Substitutions in a nanobody designed against an RNA polymerase sigma-70 factor

The target was RNA polymerase sigma-70 factor from Chitinophagaceae, possibly a single domain of it.

Target sequence: MLDVQDDIIVAFRQGDRAAFNTIYLQLRKPIITFCKYMVPLDDAEDITSDVFVRLWKFREQWNTINDVKAFLYVSARNGCLNFLKQQKTRSDKQKEIAGFLERQQEMILQSQIESELISLIKTEVDNLPDTCRTVFTLSYFEGYENAEIAERLSISDKTVRNLKSIALKTIKKNLESKGLQLSGILMLVQMIKRLP

Starting nanobody, numbered sequentially along the chain: EVQLVESGGGLVQTGDSLRLSCAASGSTFNIFMSAWFRQAPGKQRELVARVFFGGSIDYADFAKVRFTISRDTAKQTVYLQMSSLRPEDTAVYYCAVLDSYGLYWGQGTQVTVSS

Backbone model:
Amino acid sequence: MLDVQDDIIVAFRQGDRAAFNTIYLQLRKPIITFCKYMVPLDDAEDITSDVFVRLWKFREQWNTINDVKAFLYVSARNGCLNFLKQQKTRSDKQKEIAGFLERQQEMILQSQIESELISLIKTEVDNLPDTCRTVFTLSYFEGYENAEIAERLSISDKTVRNLKSIALKTIKKNLESKGLQLSGILMLVQMIKRLP
Amino acid sequence: EVQLVESGGGLVQTGDSLRLSCAASGSTFNIFMSAWFRQAPGKQRELVARVFFGGSIDYADFAKVRFTISRDTAKQTVYLQMSSLRPEDTAVYYCAVLDSYGLYWGQGTQVTVSS
């Protein structure tokens, strides 16, 4: 898996459009899903398109698929923050999201802190019961909608929502003992889909 | 807008060591890649080393053993430690950084290695 992903980055770096299309098809939907937590769908699609244009523009600079993922998520986050800053009237929810994104930028630039946070999230996910872990992974790491998860696992949509709630509660309890807010962790998890 | 200032170049002898520094300033956030390139007279610019946001590092073949790239994120500075320098390492060394919006270059610092 990782070797194949690294092979596609070599081709992409050399300007192979099929390699770019593979990356685009794999990552477009997760990026739009990430942006939808912060901005309306039409704006999420526009931000995502702009980010992929820049990914192509700087194609010669990439080393691994994980570096590509980091660029995509951080650039999408910056696009969402810029959109929220340009709004003349913002709801309380929009103000909270904008403030969170501004604080989170310092965490991203402090790669040591980010690496520790990724390890904490991965550890908590790995400790979930099997079905909870699978549902959480498909939803937050792979970007599947609840209906897609329900179909894939042959369970009800209600069961998917229940399992997600259990997973979030378990992770929240463990991370809050370390002073971390779950809402911030979820946005970071979406930004860092580099977990194997 | 990102501004890059290289330092640490100079004239050294074969076998010497030298450490280059590149300080980033201005609107310096979301740096995804920091790199050193070099350009000898009459040659194309070539990668020496780069380090990505997630910690992965890529070295040119000639640099893998003799050079080490590192960074200090608190100071927004990237370093190139160069050891066992050879006359063929003589070049202008350029710092580069990539953020969400662009690829930015420093002015370059001259490294000259005498035999």

All structures and effects on binding described here were predicted by computation, and none was tested in a laboratory.

The first trial, D99G in CDR3, was predicted to weaken binding. Asp99 had only grazed target Phe71, yet the glycine variant could not be placed reliably on the target. So marginal a contact does not explain the result; the aspartate may have helped hold the loop in shape.

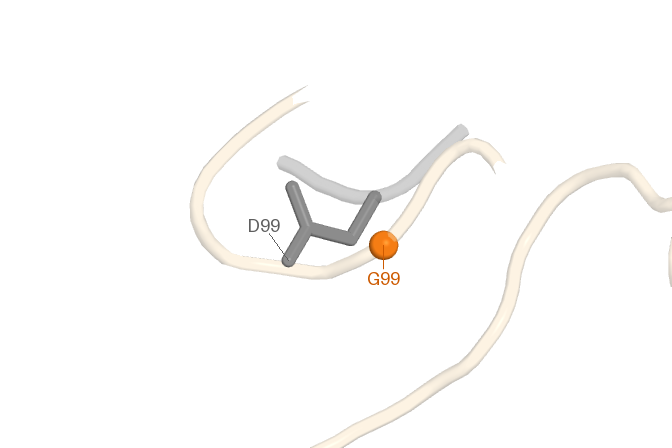
D99G overlaid on the earlier pose, with the old side chain gray, the new one orange and no target residue (blue in the close-ups) near enough to draw. Dashes in these pictures mark polar contacts in a single prediction; some don't hold up in repeat predictions, and the text doesn't count them.

In trial 2, the CDR1 substitution M33Y was also predicted to weaken binding. Met33 had rested against target Gln61, whereas tyrosine left the binding mode uncertain. A rigid ring may have been unable to fit where the flexible methionine lay.

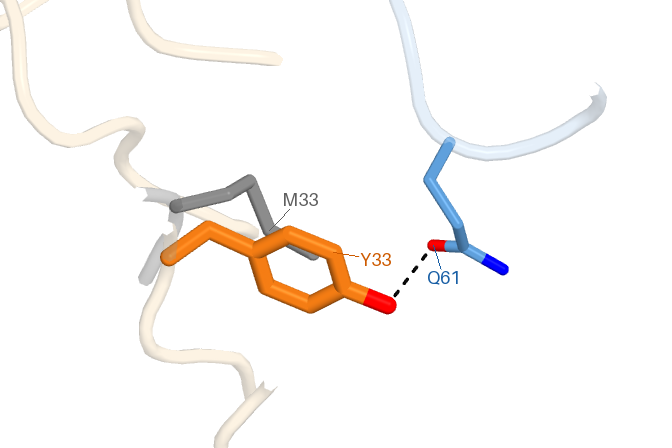
M33Y beside target Gln61.

Trial 3 introduced F53S in CDR2 and weakened predicted binding. Phe53 had contacted target Ala70 and Ile108, and no dependable complex emerged with serine. The small, polar side chain probably left this hydrophobic patch uncovered.

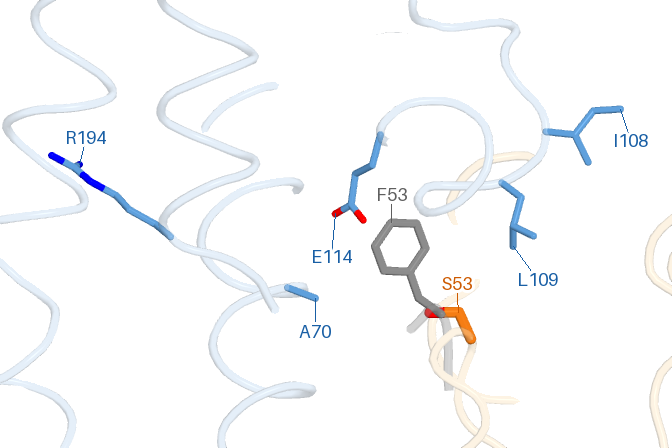
F53S with target Ala70, Ile108 and Leu109.

Weaker binding was predicted for F32W, the CDR1 substitution in trial 4. Phe32 had lain against target Ala70, Phe71 and Val74. Tryptophan is similarly aromatic, but it gave no reliable pose, suggesting little room for a larger ring system.

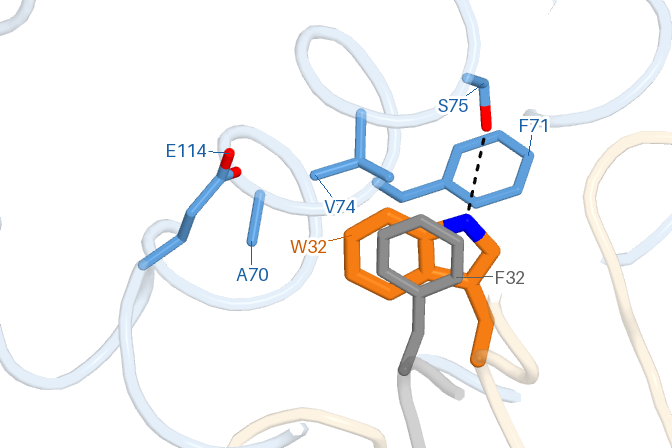
F32W with target Ala70, Phe71 and Val74.

L98V, in trial 5, was predicted to weaken binding. Leu98 of CDR3 had nestled against the rings of target Phe58 and Trp62, and with valine the nanobody's placement became uncertain. The shorter side chain may have fallen short of these aromatic partners.

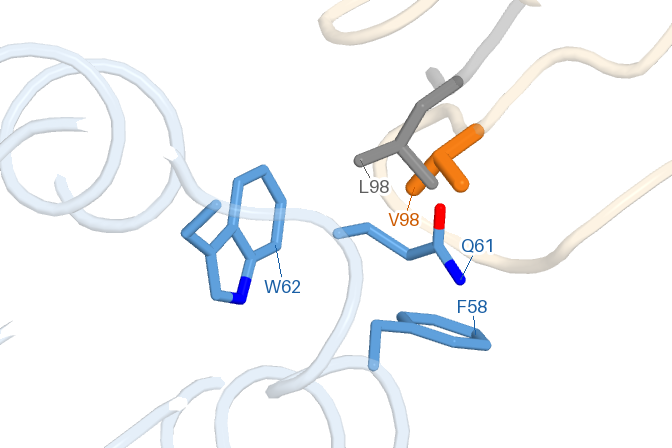
L98V with target Phe58, Gln61 and Trp62.

Trial 6 tested N30D in CDR1, which was predicted to strengthen binding and became the current lead. Asn30 had touched target Val74, while Asp30 made no persistent contact, and the neighboring binder residue Phe29 moved from target Gln105 to Asn78. These changes do not clearly explain the gain, although the new negative charge may have suited nearby target Arg77.

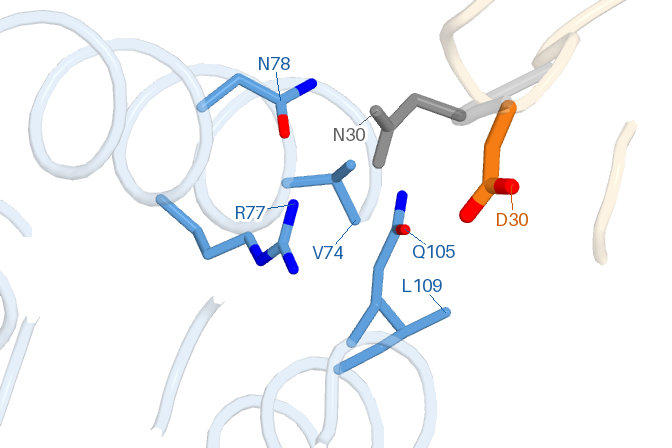
N30D with target Val74, Arg77, Asn78 and Gln105.

D99L, in trial 7, was predicted to weaken binding greatly. Leucine replaced the aspartate's glancing contact with target Phe71, and no convincing complex formed. As with glycine, the contacts offer little explanation, but both results are consistent with Asp99 supporting the conformation of CDR3.

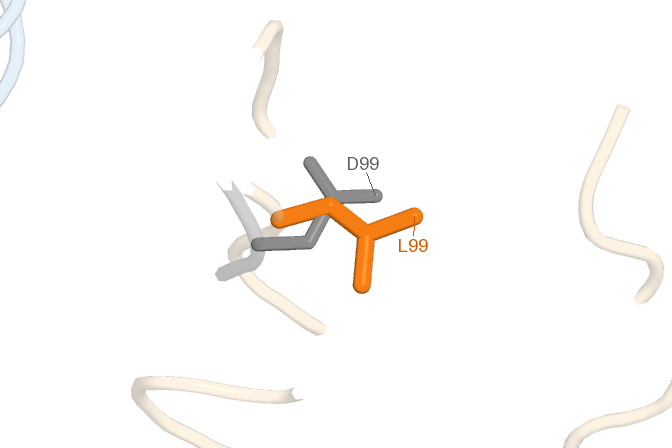
D99L, with no target residue close enough to draw.

In trial 8, S100Y sharply weakened predicted binding. Ser100 of CDR3 had fitted against target Ser75, hydrogen bonding to it and to Asn78, with a backbone hydrogen bond to target Arg54. The tyrosine variant had no reliable pose, probably because its ring was too bulky for this polar site.

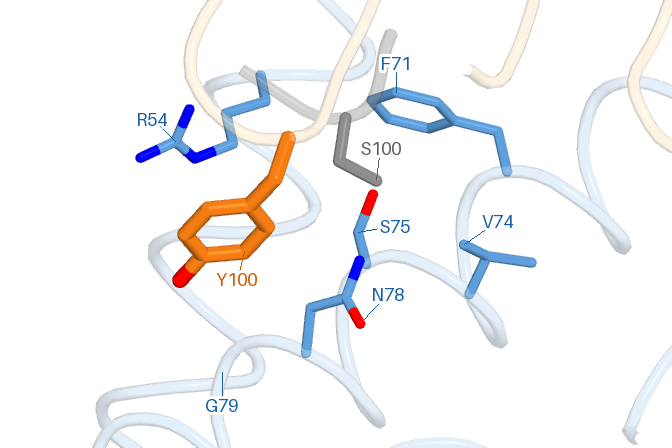
S100Y with target Arg54, Ser75 and Asn78.

Trial 9 made the CDR2 substitution G54T, which was predicted to strengthen binding greatly. Gly54 had no lasting contact with the target, whereas Thr54 formed a hydrogen bond to target Asp67. A short hydroxyl side chain is a good donor for a carboxylate, and threonine may also have stiffened the loop. This variant, retaining N30D, became the current lead.

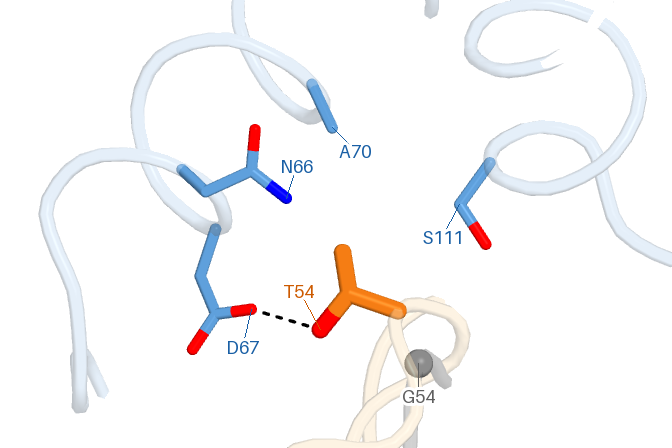
G54T with target Asn66, Asp67 and Ala70.

Much weaker binding was predicted for S100I in trial 10. The serine's hydrogen bonds with target Arg54, Ser75 and Asn78 gave way to an uncertain binding mode. Isoleucine has no polar side-chain group to offer, and its branching close to the backbone may have crowded the site.

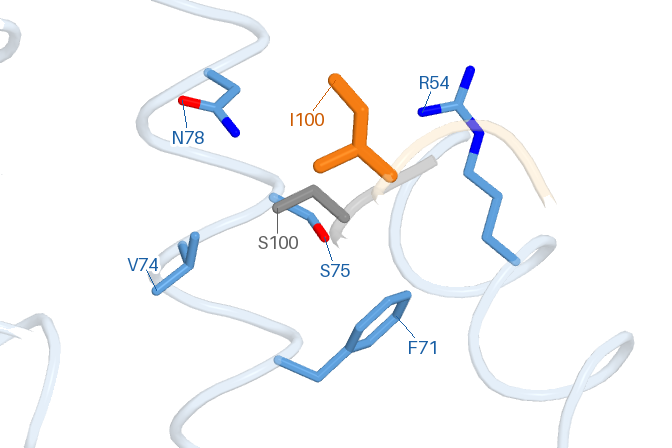
S100I with target Arg54, Ser75 and Asn78.

F52L, the CDR2 substitution in trial 11, was predicted to weaken binding substantially. Phe52 had spread across target Trp62, Asn63 and Asp67, and the leucine variant could not be positioned with confidence. Leucine is also hydrophobic, so the breadth and flatness of the ring probably mattered.

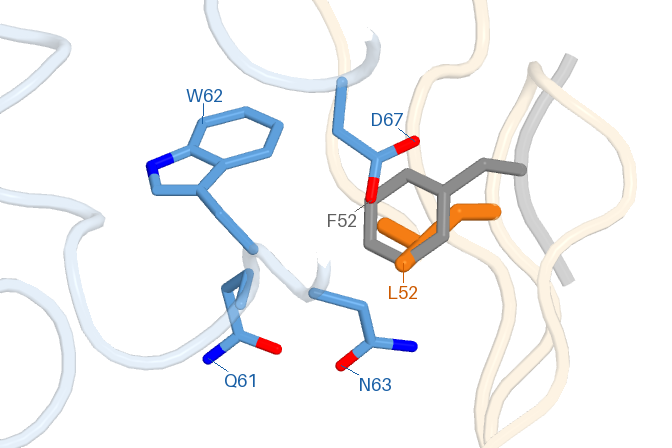
F52L with target Trp62, Asn63 and Asp67.

Trial 12 examined F53M, and binding was predicted to strengthen. In the current lead, Phe53 had touched target Ala70 and Leu109; Met53 kept only the Leu109 contact, so the contacts alone do not account for the improvement. Together with the serine result, this suggested a preference for a long nonpolar side chain, with methionine perhaps fitting more easily than a ring. F53M joined N30D and G54T in the current lead.

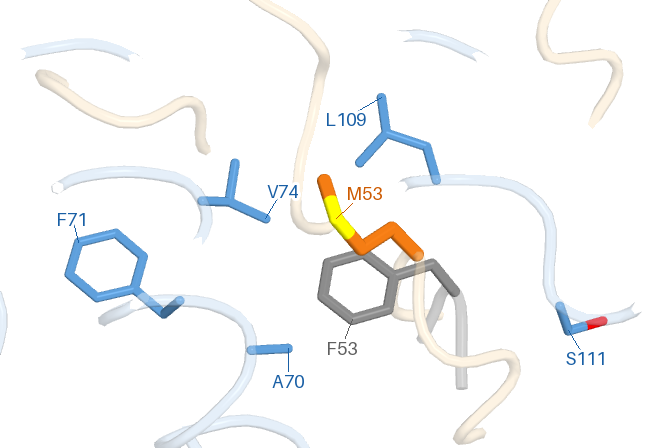
F53M with target Ala70 and Leu109.

S100Q, in trial 13, left predicted binding essentially unchanged and was not retained. Gln100 preserved the hydrogen bonds with target Arg54 and Asn78 and lay against Ser75 and Asn78, but lost the hydrogen bond to Ser75. Elsewhere, binder Asp30 and Phe32 gained contact with target Val74, and binder Thr54 with Asp67. Phe32 drew away from target Trp62 and Asp67, and binder Arg50 lost its hydrogen bond to Gln61. Unlike tyrosine and isoleucine, glutamine is both polar and flexible, which may explain why it was tolerated.

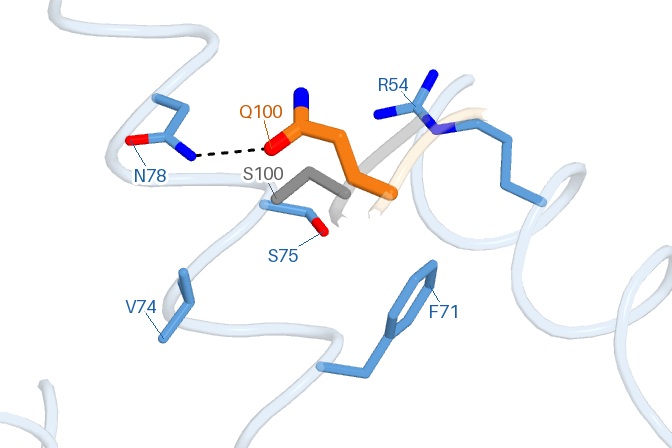
S100Q with target Arg54, Ser75 and Asn78.

In trial 14, L103V in CDR3 was predicted to weaken binding. Both leucine and valine touched target Phe58, so no lost contact explains the difference. The shorter valine may simply have covered the ring less well.

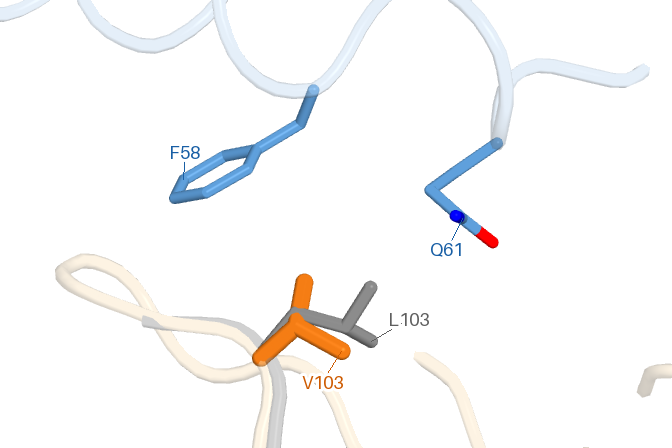
L103V with target Phe58 and Gln61.

For T54R, in trial 15, the prediction was a large weakening of binding. Thr54 had hydrogen bonded to target Asp67. Arginine could in principle pair with that carboxylate, but it yielded no dependable complex, perhaps because it was too long for so close a partner.

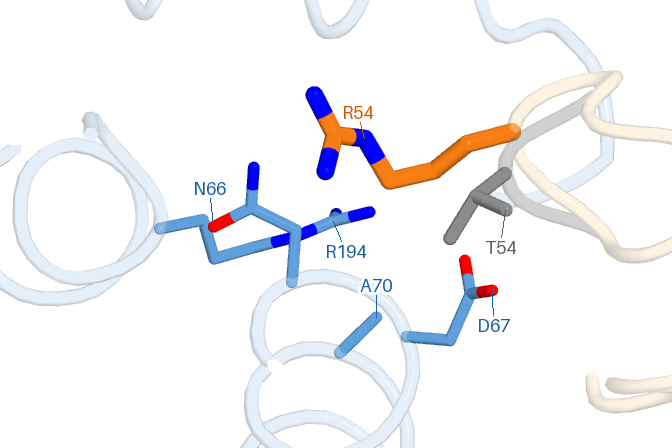
T54R with target Asn66, Asp67 and Ala70.

Trial 16 restored the original glycine with T54G and weakened predicted binding. The hydrogen bond to target Asp67 disappeared, and no stable contact replaced it. This supported a contribution from the threonine even with Met53 beside it.

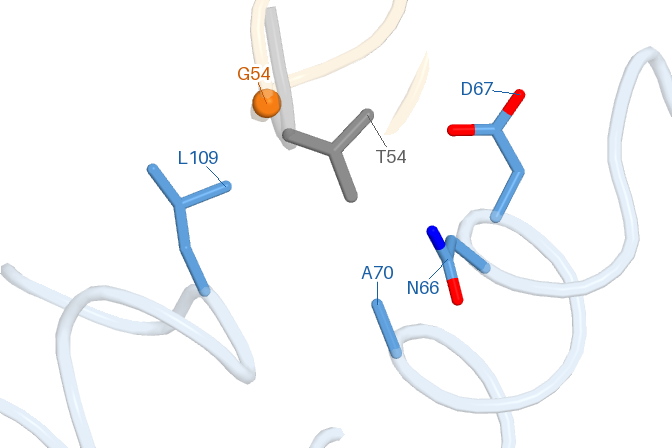
T54G with target Asn66, Asp67 and Ala70.

Y101H, in trial 17, was predicted to weaken binding. Tyr101 of CDR3 had leaned on target Arg54 and hydrogen bonded to Asn82, whereas His101 only brushed them. Binder Ser100 also lost its hydrogen bond to target Ser75. Histidine probably lacked the reach to engage both of the tyrosine's partners.

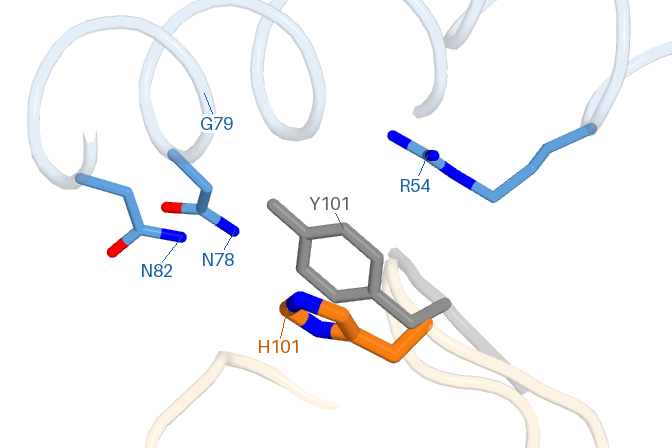
Y101H with target Arg54, Asn78 and Asn82.

In trial 18, F32Y was predicted to weaken binding greatly. Tyr32 kept the phenylalanine's contacts with target Trp62, Asp67, Ala70 and Phe71 and added a hydrogen bond to the Asp67 backbone, while binder Phe29 gained contact with target Asn82. These contacts do not explain the loss. Burying a hydroxyl may have cost more than the new bond returned, and the earlier tryptophan result likewise suggested a site closely matched to phenylalanine.

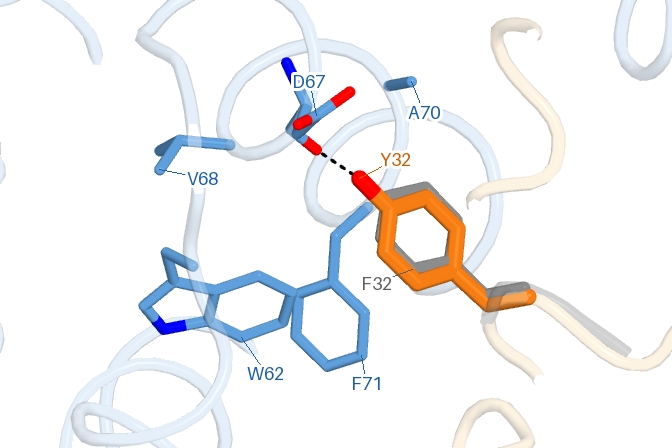
F32Y with target Trp62, Asp67, Ala70 and Phe71.

The best design overall carried N30D, F53M and G54T and was predicted to bind far more strongly than the starting nanobody. Its interface was modelled with confidence, and in this complex Asp30 formed a hydrogen bond to target Gln105.

Final sequence: EVQLVESGGGLVQTGDSLRLSCAASGSTFDIFMSAWFRQAPGKQRELVARVFMTGSIDYADFAKVRFTISRDTAKQTVYLQMSSLRPEDTAVYYCAVLDSYGLYWGQGTQVTVSS

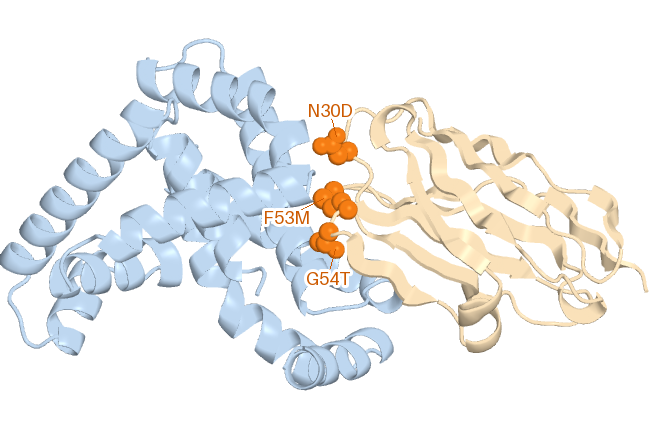
The final complex, with the target pale blue, the nanobody pale orange and the side chains changed by N30D, F53M and G54T as orange spheres.

For this target, the predictions favored closely fitted nonpolar side chains at the center of the interface. Binder Phe32 suited the surface around target Trp62, Ala70 and Phe71, and binder Phe52 the stretch from Gln61 to Asp67. Leucines at binder positions 98 and 103 covered target Phe58, while methionines at 33 and 53 met target Gln61 and Leu109, respectively.

Around these, the predictions favored well-placed polar groups: threonine at binder position 54 for target Asp67, serine or glutamine at 100 for target Asn78, and tyrosine at 101 for target Arg54 and Asn82. Aspartate was preferred at binder positions 30 and 99, for less certain reasons.

They disfavored enlarging the ring at 32, replacing the ring at 52 with leucine, and shortening the side chains at 53, 98, 101 or 103 to those tested. Tyrosine at 33, tyrosine or isoleucine at 100, arginine or glycine at 54, and glycine or leucine at 99 also fared poorly. An added hydrogen bond did not always strengthen predicted binding; the side chain that made it apparently had to fit its surroundings as well.